A tryptophan, the largest of the amino acids, lies on a beta strand of holo-[acyl-carrier-protein] synthase from Gammaproteobacteria, with both greasy and polar side chains nearby. This enzyme is our target, and the binder is an 80-residue miniprotein.

Target sequence: MIRSIGIDLVARTRIERSLDRFGDRFVSKVLDDRERRRFEKLSGDRIGYLARRFAGKEAVAKALGTGMRQGVSFKQIGIRKRLDGSPWVELVGAALTRLGTDHIHISLSDEREYAIAWVVIEFSGG

Starting binder sequence: SATVIFKLKTKEGKKITIRVEIKDNKVVKVEYKGDVSDVIERMVKYQMREPLPPEVFAKILKKAFEELLGLEVEVELKKN

In silico complex, binder last:
Amino acid sequence: MIRSIGIDLVARTRIERSLDRFGDRFVSKVLDDRERRRFEKLSGDRIGYLARRFAGKEAVAKALGTGMRQGVSFKQIGIRKRLDGSPWVELVGAALTRLGTDHIHISLSDEREYAIAWVVIEFSGG
Amino acid sequence: SATVIFKLKTKEGKKITIRVEIKDNKVVKVEYKGDVSDVIERMVKYQMREPLPPEVFAKILKKAFEELLGLEVEVELKKN
């Protein structure tokens, strides 16, 4: 049974402008330590990586019902990859408390100028 | 304006059709055919809240149906 759904769409140019304006402070706000370490080692599209994480974390916060408020922040929401490349969500702190024992699922897309994230939370047991 | 047609097939083999009409990047009409689950309908409604070019709307929602619900999805996009 579906508890909630979140979607977020982020233009790459918005990420570019945020980096131009805030630099490393923006990266540190959005990425947790594991994501930051991966970001620093990227040989490819850094803007895309940031955009997908930004959109994913915003979609998670929307699905939790809080936005980035009520103690929920970007760093509490980790976007991880399985061996097959599919994304999954790891939560800590207030974000984890809001999820409780329910199950969270995420889908990420890149379409030209956009990163898009879908999040579904389903009730445990059913 | 454009029309996006999603043809969905569940793991049980049920067929669902969703016809979405988009004008100026906003959904103006949605029609469902088949036994549409609550989750599918809610996903469409959530997607509708974001104004998107029709081709982006189609690709995002197709991927969401496939990855989150395990559906087989075919999409047709018709402009004008």
């Amino acid at each position: 049974m579906i508890r909630s759904i979140g979607i977020d769409l982020v233009a790459r140019t918005r990420i570019e402008r945020s980096l131009d304006r805030f630099g490393d402070r923006f990266v540190s706000k959005v990425l947790d330590d594991r994501e930051r370490r991966r970001f620093e080692k990227l040989s490819g599209d850094r803007i895309g990586y940031l955009a997908r994480r930004f959109a994913g974390k915003e979609a998670v916060a929307k699905a939790l019902g809080t936005g980035m408020r009520q103690g929920v922040s970007f760093k509490q929401i980790g976007i991880r990859k399985r061996l097959d490349g599919s994304p999954w969500v790891e939560l800590v702190g207030a974000a984890l408390t809001r999820l409780g024992t329910d199950h969270i699922h995420i889908s990420l897309s890149d379409e030209r100028e956009y990163a898009i994230a879908w999040v579904v939370i389903e009730f445990s047991g059913g | 304006s454009a029309t996006v047609i999603f043809k969905l097939k569940t793991k049980e083999g049920k067929k669902i059709t969703i016809r979405v009409e988009i004008k100026d990047n906003k959904v103006v009409k949605v029609e469902y055919k088949g036994d549409v689950s609550d989750v599918i309908e809610r996903m469409v409604k959530y997607q509708m809240r974001e104004p998107l070019p029709p081709e982006v709307f189609a690709k995002i929602l197709k991927k969401a149906f496939e990855e989150l619900l395990g559906l087989e999805v075919e999409v047709e996009l018709k402009k004008n």

That tryptophan is the target's W118. All the structures and binding effects described here come from computer prediction, not from laboratory measurement. Each trial alters the best design so far, called the baseline, and is compared with it.

## Trial 1: R42K and I60V

In which direction do R42K and I60V push binding?

Prediction: Nowhere; it stays about the same. Both changes are conservative, swapping one positive side chain for another in the binder's first helix and trimming a greasy one in its second. The starting design has no reliable placement on the target, and neither does this variant, so there are no contacts to compare. The starting design remains the baseline.

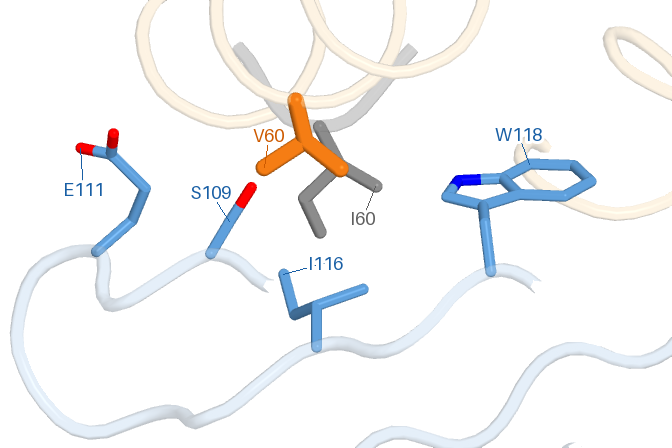
I60V near target S109, E111, I116 and W118, with the old side chain in gray, the new one in orange and target residues in blue. In every panel, a dashed line is a polar contact in that particular model; the text goes by what most predictions agree on, which may be fewer bonds.

## Trial 2: E50Y

Does the E50Y variant bind the target more tightly than the baseline?

Prediction: Yes, far more tightly. The binder now takes up a definite position, with its new loop tyrosine resting against target I7 and L9. A charged glutamate is a poor partner for these hydrophobic side chains, whereas an aromatic ring can cover them, which probably anchors the complex. E50Y joins the baseline.

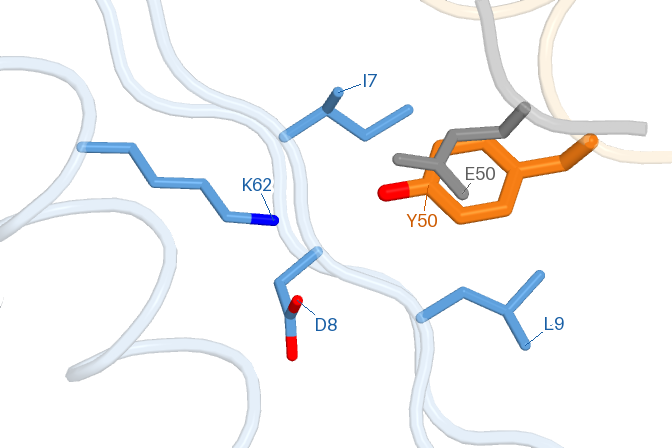
E50Y beside target I7, D8, L9 and K62.

## Trial 3: Q47L

Could Q47L give the binder a tighter hold on the target?

Prediction: No, a looser hold. In the first helix, Q47 lies against target I7 and W118 and hydrogen-bonds to the tryptophan. Leucine keeps both neighbors, but its side chain cannot make that bond. Binder Y46 also loses contact with W118, while binder I60 gains it. In this setting, the missing bond or the rearranged packing may explain the cost. Q47 stays.

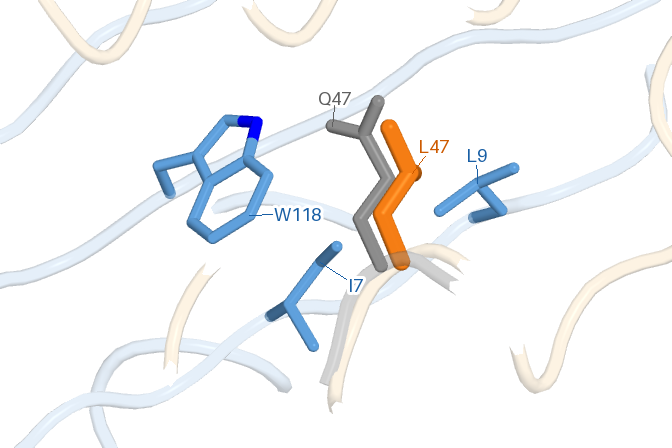
Q47L with target I7, L9 and W118.

## Trial 4: K63R

What happens to binding in the K63R variant?

Prediction: It likely goes down. From the second helix, K63 donates a hydrogen bond to the backbone of target L108. Arginine carries the same charge but only grazes target S107, L108 and S109. Its broad, flat tip seems unable to stand in for lysine's compact amine, and the baseline keeps K63.

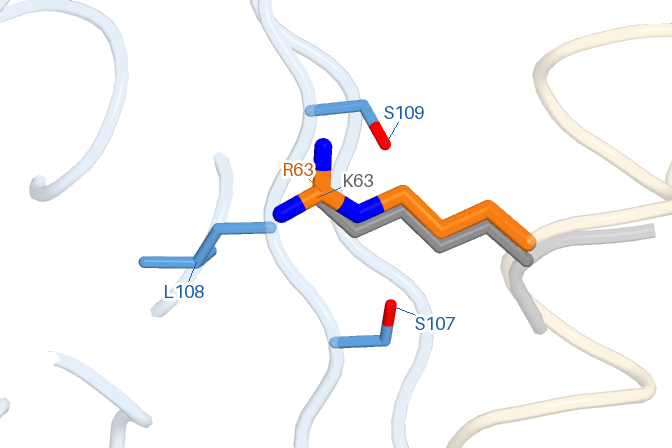
K63R alongside target S107, L108 and S109.

## Trial 5: L52Y and L68G

Does combining L52Y with L68G weaken binding?

Prediction: Yes, severely. The binder's loop residue L52 touches target L9, while L68, in the second helix, nestles among target H105, I106, S107, W118 and V120. After the changes, the binder has no dependable placement. Glycine removes the side chain that fills this patch and tends to destabilize helices, but the bulkier tyrosine could also contribute. Neither change is kept.

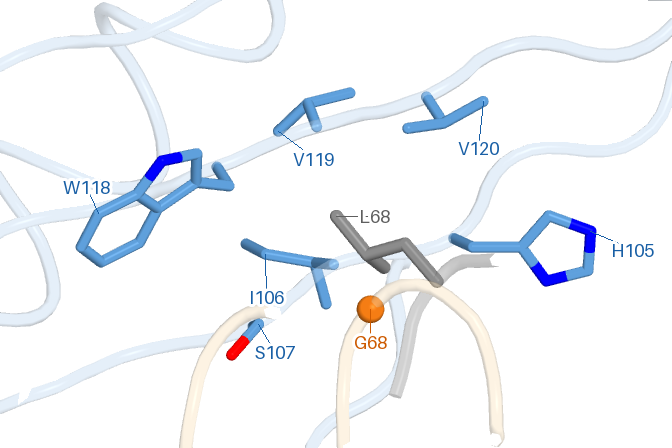
L68G facing target H105, I106, S107, W118 and V120.

## Trial 6: E55I and L68I

Which way do E55I and L68I move binding?

Prediction: Downward. In the second helix, E55 forms a salt bridge with target R112, and its replacement finds no lasting partner. I68 keeps most of leucine's neighbors but misses target I106. Elsewhere, binder R42 and K63 gain packing against target I2 and L108 respectively, while binder Q47 leaves target I7. The lost charge pair, the altered shape at 68 or both could be responsible. The baseline stands.

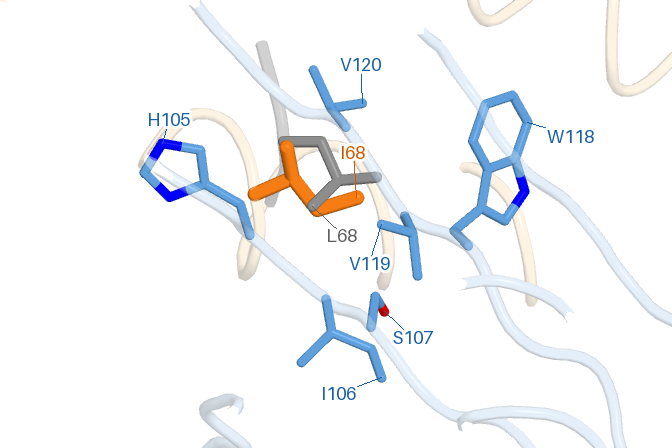
L68I among target H105, I106, S107, W118 and V120.

## Trial 7: L68M

Does the L68M variant bind more tightly than the baseline?

Prediction: No; binding is far weaker. Methionine is hydrophobic and close to leucine in volume, yet the fit around target H105, W118 and V120 gives way to an uncertain complex. This lone change suggests that greasiness is not enough here, and that a flexible, unbranched chain substitutes poorly for leucine's forked end. L68 is retained.

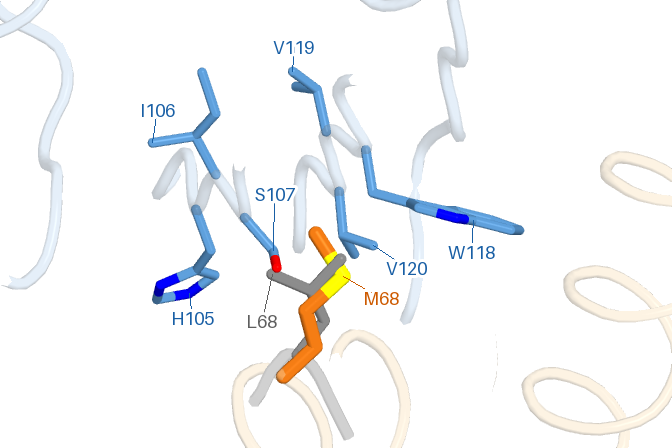
L68M next to target H105, I106, S107, W118 and V120.

## Trial 8: Y46I

Could Y46I tighten the binder's grip?

Prediction: No, the grip loosens. Y46, in the first helix, sits against target I5, I7 and W118, and isoleucine reaches the same residues, so the contacts do not explain the result. One possibility is that isoleucine, which branches right next to the backbone, fits this helical position less comfortably. The change is dropped.

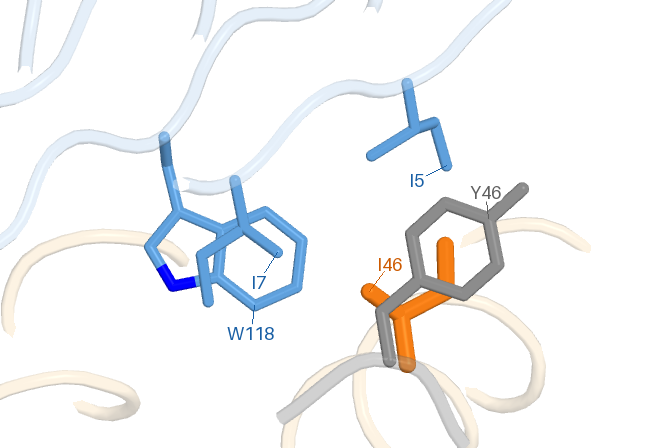
Y46I with target I5, I7 and W118.

## Trial 9: L68F

What becomes of binding with L68F?

Prediction: It likely falls a long way. Leucine's packing against the target strands bearing H105 and W118 is replaced by no clear binding arrangement at all. Phenylalanine preserves the hydrophobic character, but its rigid ring may be too large or too flat for the space. The baseline keeps its leucine.

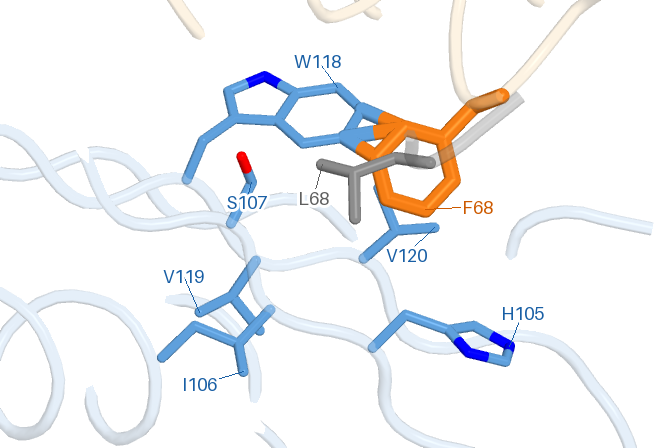
L68F opposite target H105, I106, S107, W118 and V120.

## Trial 10: Y46H and K59N

Do Y46H and K59N together weaken binding?

Prediction: Yes, by a wide margin. H46 still meets target I5, I7 and W118, but offers these nonpolar partners a smaller, more polar ring. In the second helix, the salt bridge from K59 to target E111 becomes a hydrogen bond from neutral asparagine. Either could hurt, and this trial cannot separate them. Both changes are discarded.

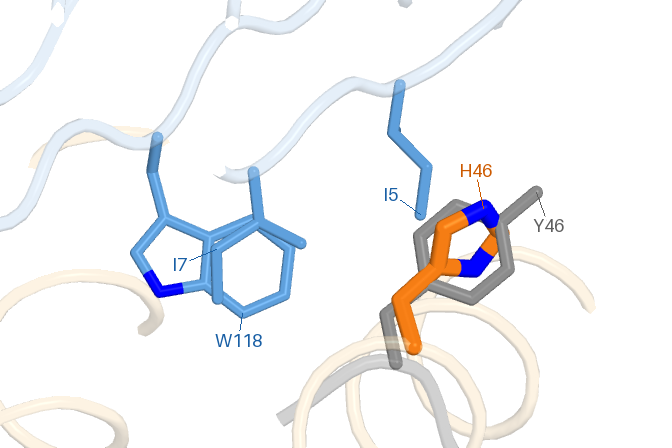
Y46H beside target I5, I7 and W118.

## Trial 11: L68K

In which direction does L68K push binding?

Prediction: Sharply downward. The variant has no trustworthy position on the target. Where leucine tucks against target I106, W118 and V120, lysine would bring a charge into largely nonpolar surroundings, presumably giving up water for little return. L68 stays in the baseline.

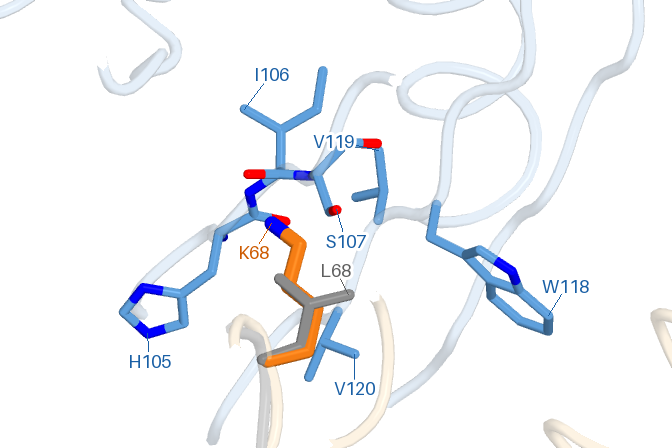
L68K, with the variant overlaid on the earlier design's pose, near target H105, I106, S107, W118 and V120.

## Trial 12: V39E and M43L

Does a binder carrying V39E and M43L bind more tightly than the baseline?

Prediction: No; it binds much more weakly. In the baseline's first helix, V39 touches target I2 and M43 touches target W118. With both replaced, the binder cannot be placed with confidence. A charge beside the greasy I2 is a plausible problem, as is leucine's shorter reach toward W118. Neither change goes forward.

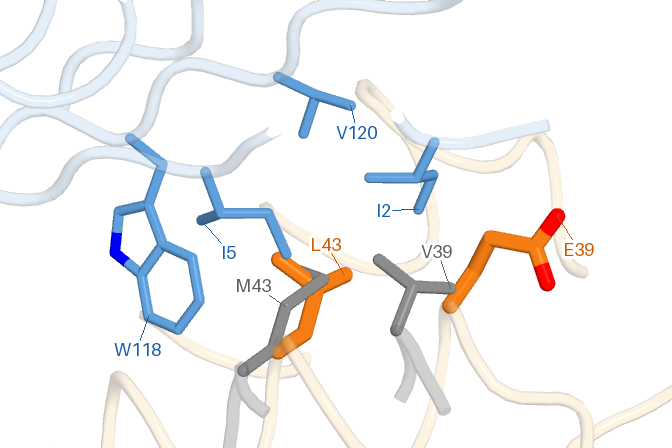
V39E and M43L with target I2, I5, W118 and V120.

## Trial 13: I60N

Could I60N give the binder a firmer hold?

Prediction: Yes, a much firmer one. In the second helix, I60 presses against target E111 and I116. Asparagine keeps the I116 contact without packing against E111, and the binder's L52 now reaches target Y114 and I116.

A small polar side chain may suit this border between charged and greasy surface, while letting the loop settle closer. The earlier valine says little about this, since it was tried in a binder with no settled position. I60N joins E50Y in the baseline.

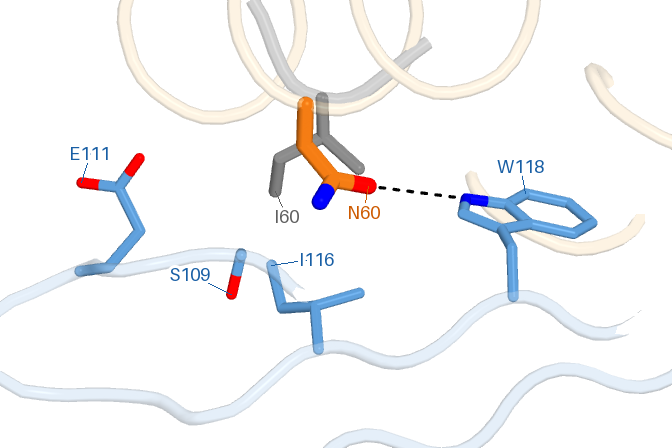
I60N near target S109, E111, I116 and W118.

## Trial 14: Y46L and Q47L

What happens to binding when Y46L and Q47L come together?

Prediction: It likely goes up. L46 keeps tyrosine's contacts with target I5, I7 and W118. L47 stays against I7 and W118, though without glutamine's hydrogen bond, and binder M43 gains a contact with target I5. The neighboring leucines may help the first helix lie snugly on the strands.

Q47L alone was predicted to hurt, as was Y46I, but leucine suits a helix better than isoleucine, and the baseline now contains N60. The gain cannot be assigned to either change separately. Both are carried forward.

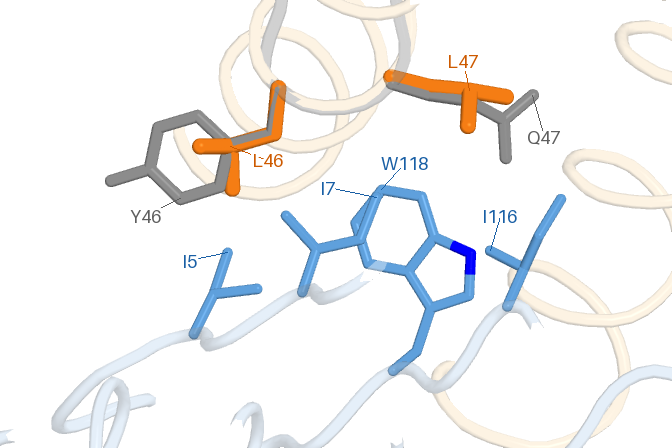
Y46L and Q47L facing target I5, I7, I116 and W118.

## Trial 15: M43L

Does M43L on its own weaken binding?

Prediction: Yes, greatly. M43 spans target I5 and W118, whereas leucine reaches only I5. The tryptophan also loses its packing with binder L46 and a hydrogen bond it makes with binder N60 in the baseline. N60 bonds to target E111 instead, and binder K59 gains packing with E111 and a salt bridge to target D110. These additions apparently cannot make up for the losses around W118. M43 stays.

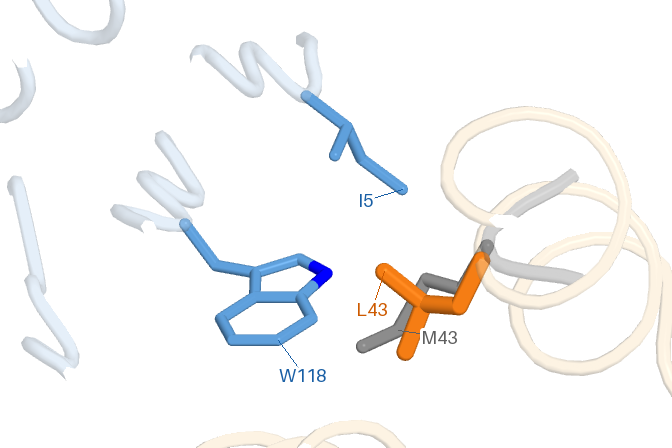
M43L beside target I5 and W118.

## Trial 16: L47R

Which way does L47R shift binding?

Prediction: Downward. L47 touches target I7 and W118, and arginine keeps only the tryptophan contact. Binder Y50 gains a hydrogen bond to target K62, but that seems too little to offset losing the I7 contact and bringing a charge to a hydrophobic patch. The baseline keeps L47.

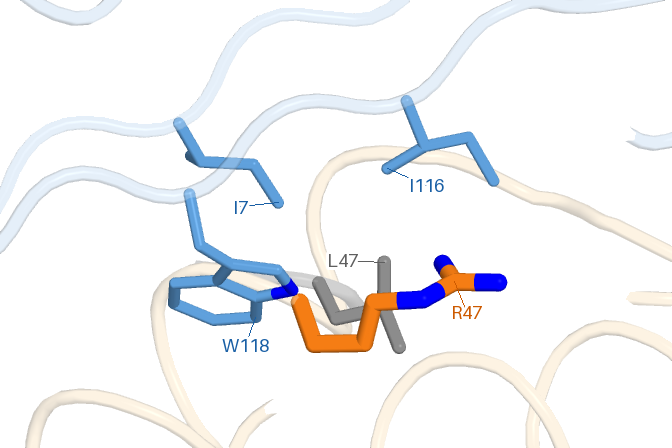
L47R with target I7, I116 and W118.

## What this target wants

The best design overall is the one from trial 14, carrying Y46L, Q47L, E50Y and I60N. It has a confidently modelled interface and is predicted to bind far better than the starting design.

Final binder sequence: SATVIFKLKTKEGKKITIRVEIKDNKVVKVEYKGDVSDVIERMVKLLMRYPLPPEVFAKNLKKAFEELLGLEVEVELKKN

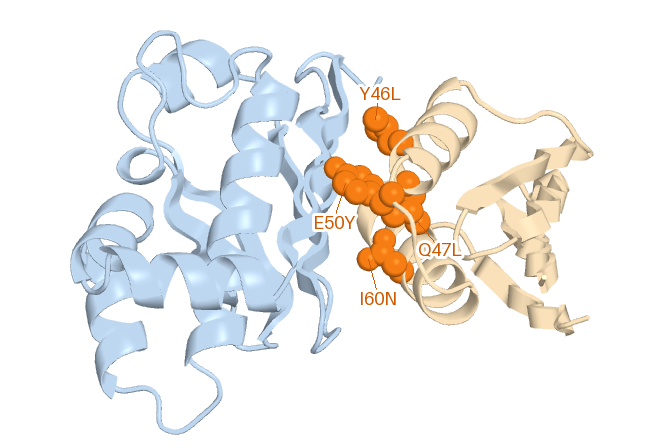
The whole final complex, with the target in pale blue, the binder in pale orange and the side chains changed by Y46L, Q47L, E50Y and I60N as orange spheres.

The predictions favor a binder that surrounds target W118 and covers the greasy strip of I5, I7 and L9. On the binder, that means an aromatic tyrosine at loop position 50, a long, flexible methionine at 43, and leucines at 46 and 47, favored as a pair with N60 present. Binder V39, L52, L61 and A64 extend the nonpolar surface, though none was tested alone. At 68, leucine is preferred to methionine, phenylalanine and lysine, and the paired changes that included glycine or isoleucine also fared worse.

Along the binder's second helix, the predictions favor particular polar groups: asparagine at 60, which hydrogen-bonds to target W118 in the final design, and lysine at 63, which reaches the backbone of target L108. They argue against a positive charge at binder position 47 or 68, and against trading contacts with W118 for polar ones nearby. Similar chemistry is no guarantee of a similar fit, since M43L, K63R and L68M all look mild and are all predicted to weaken binding.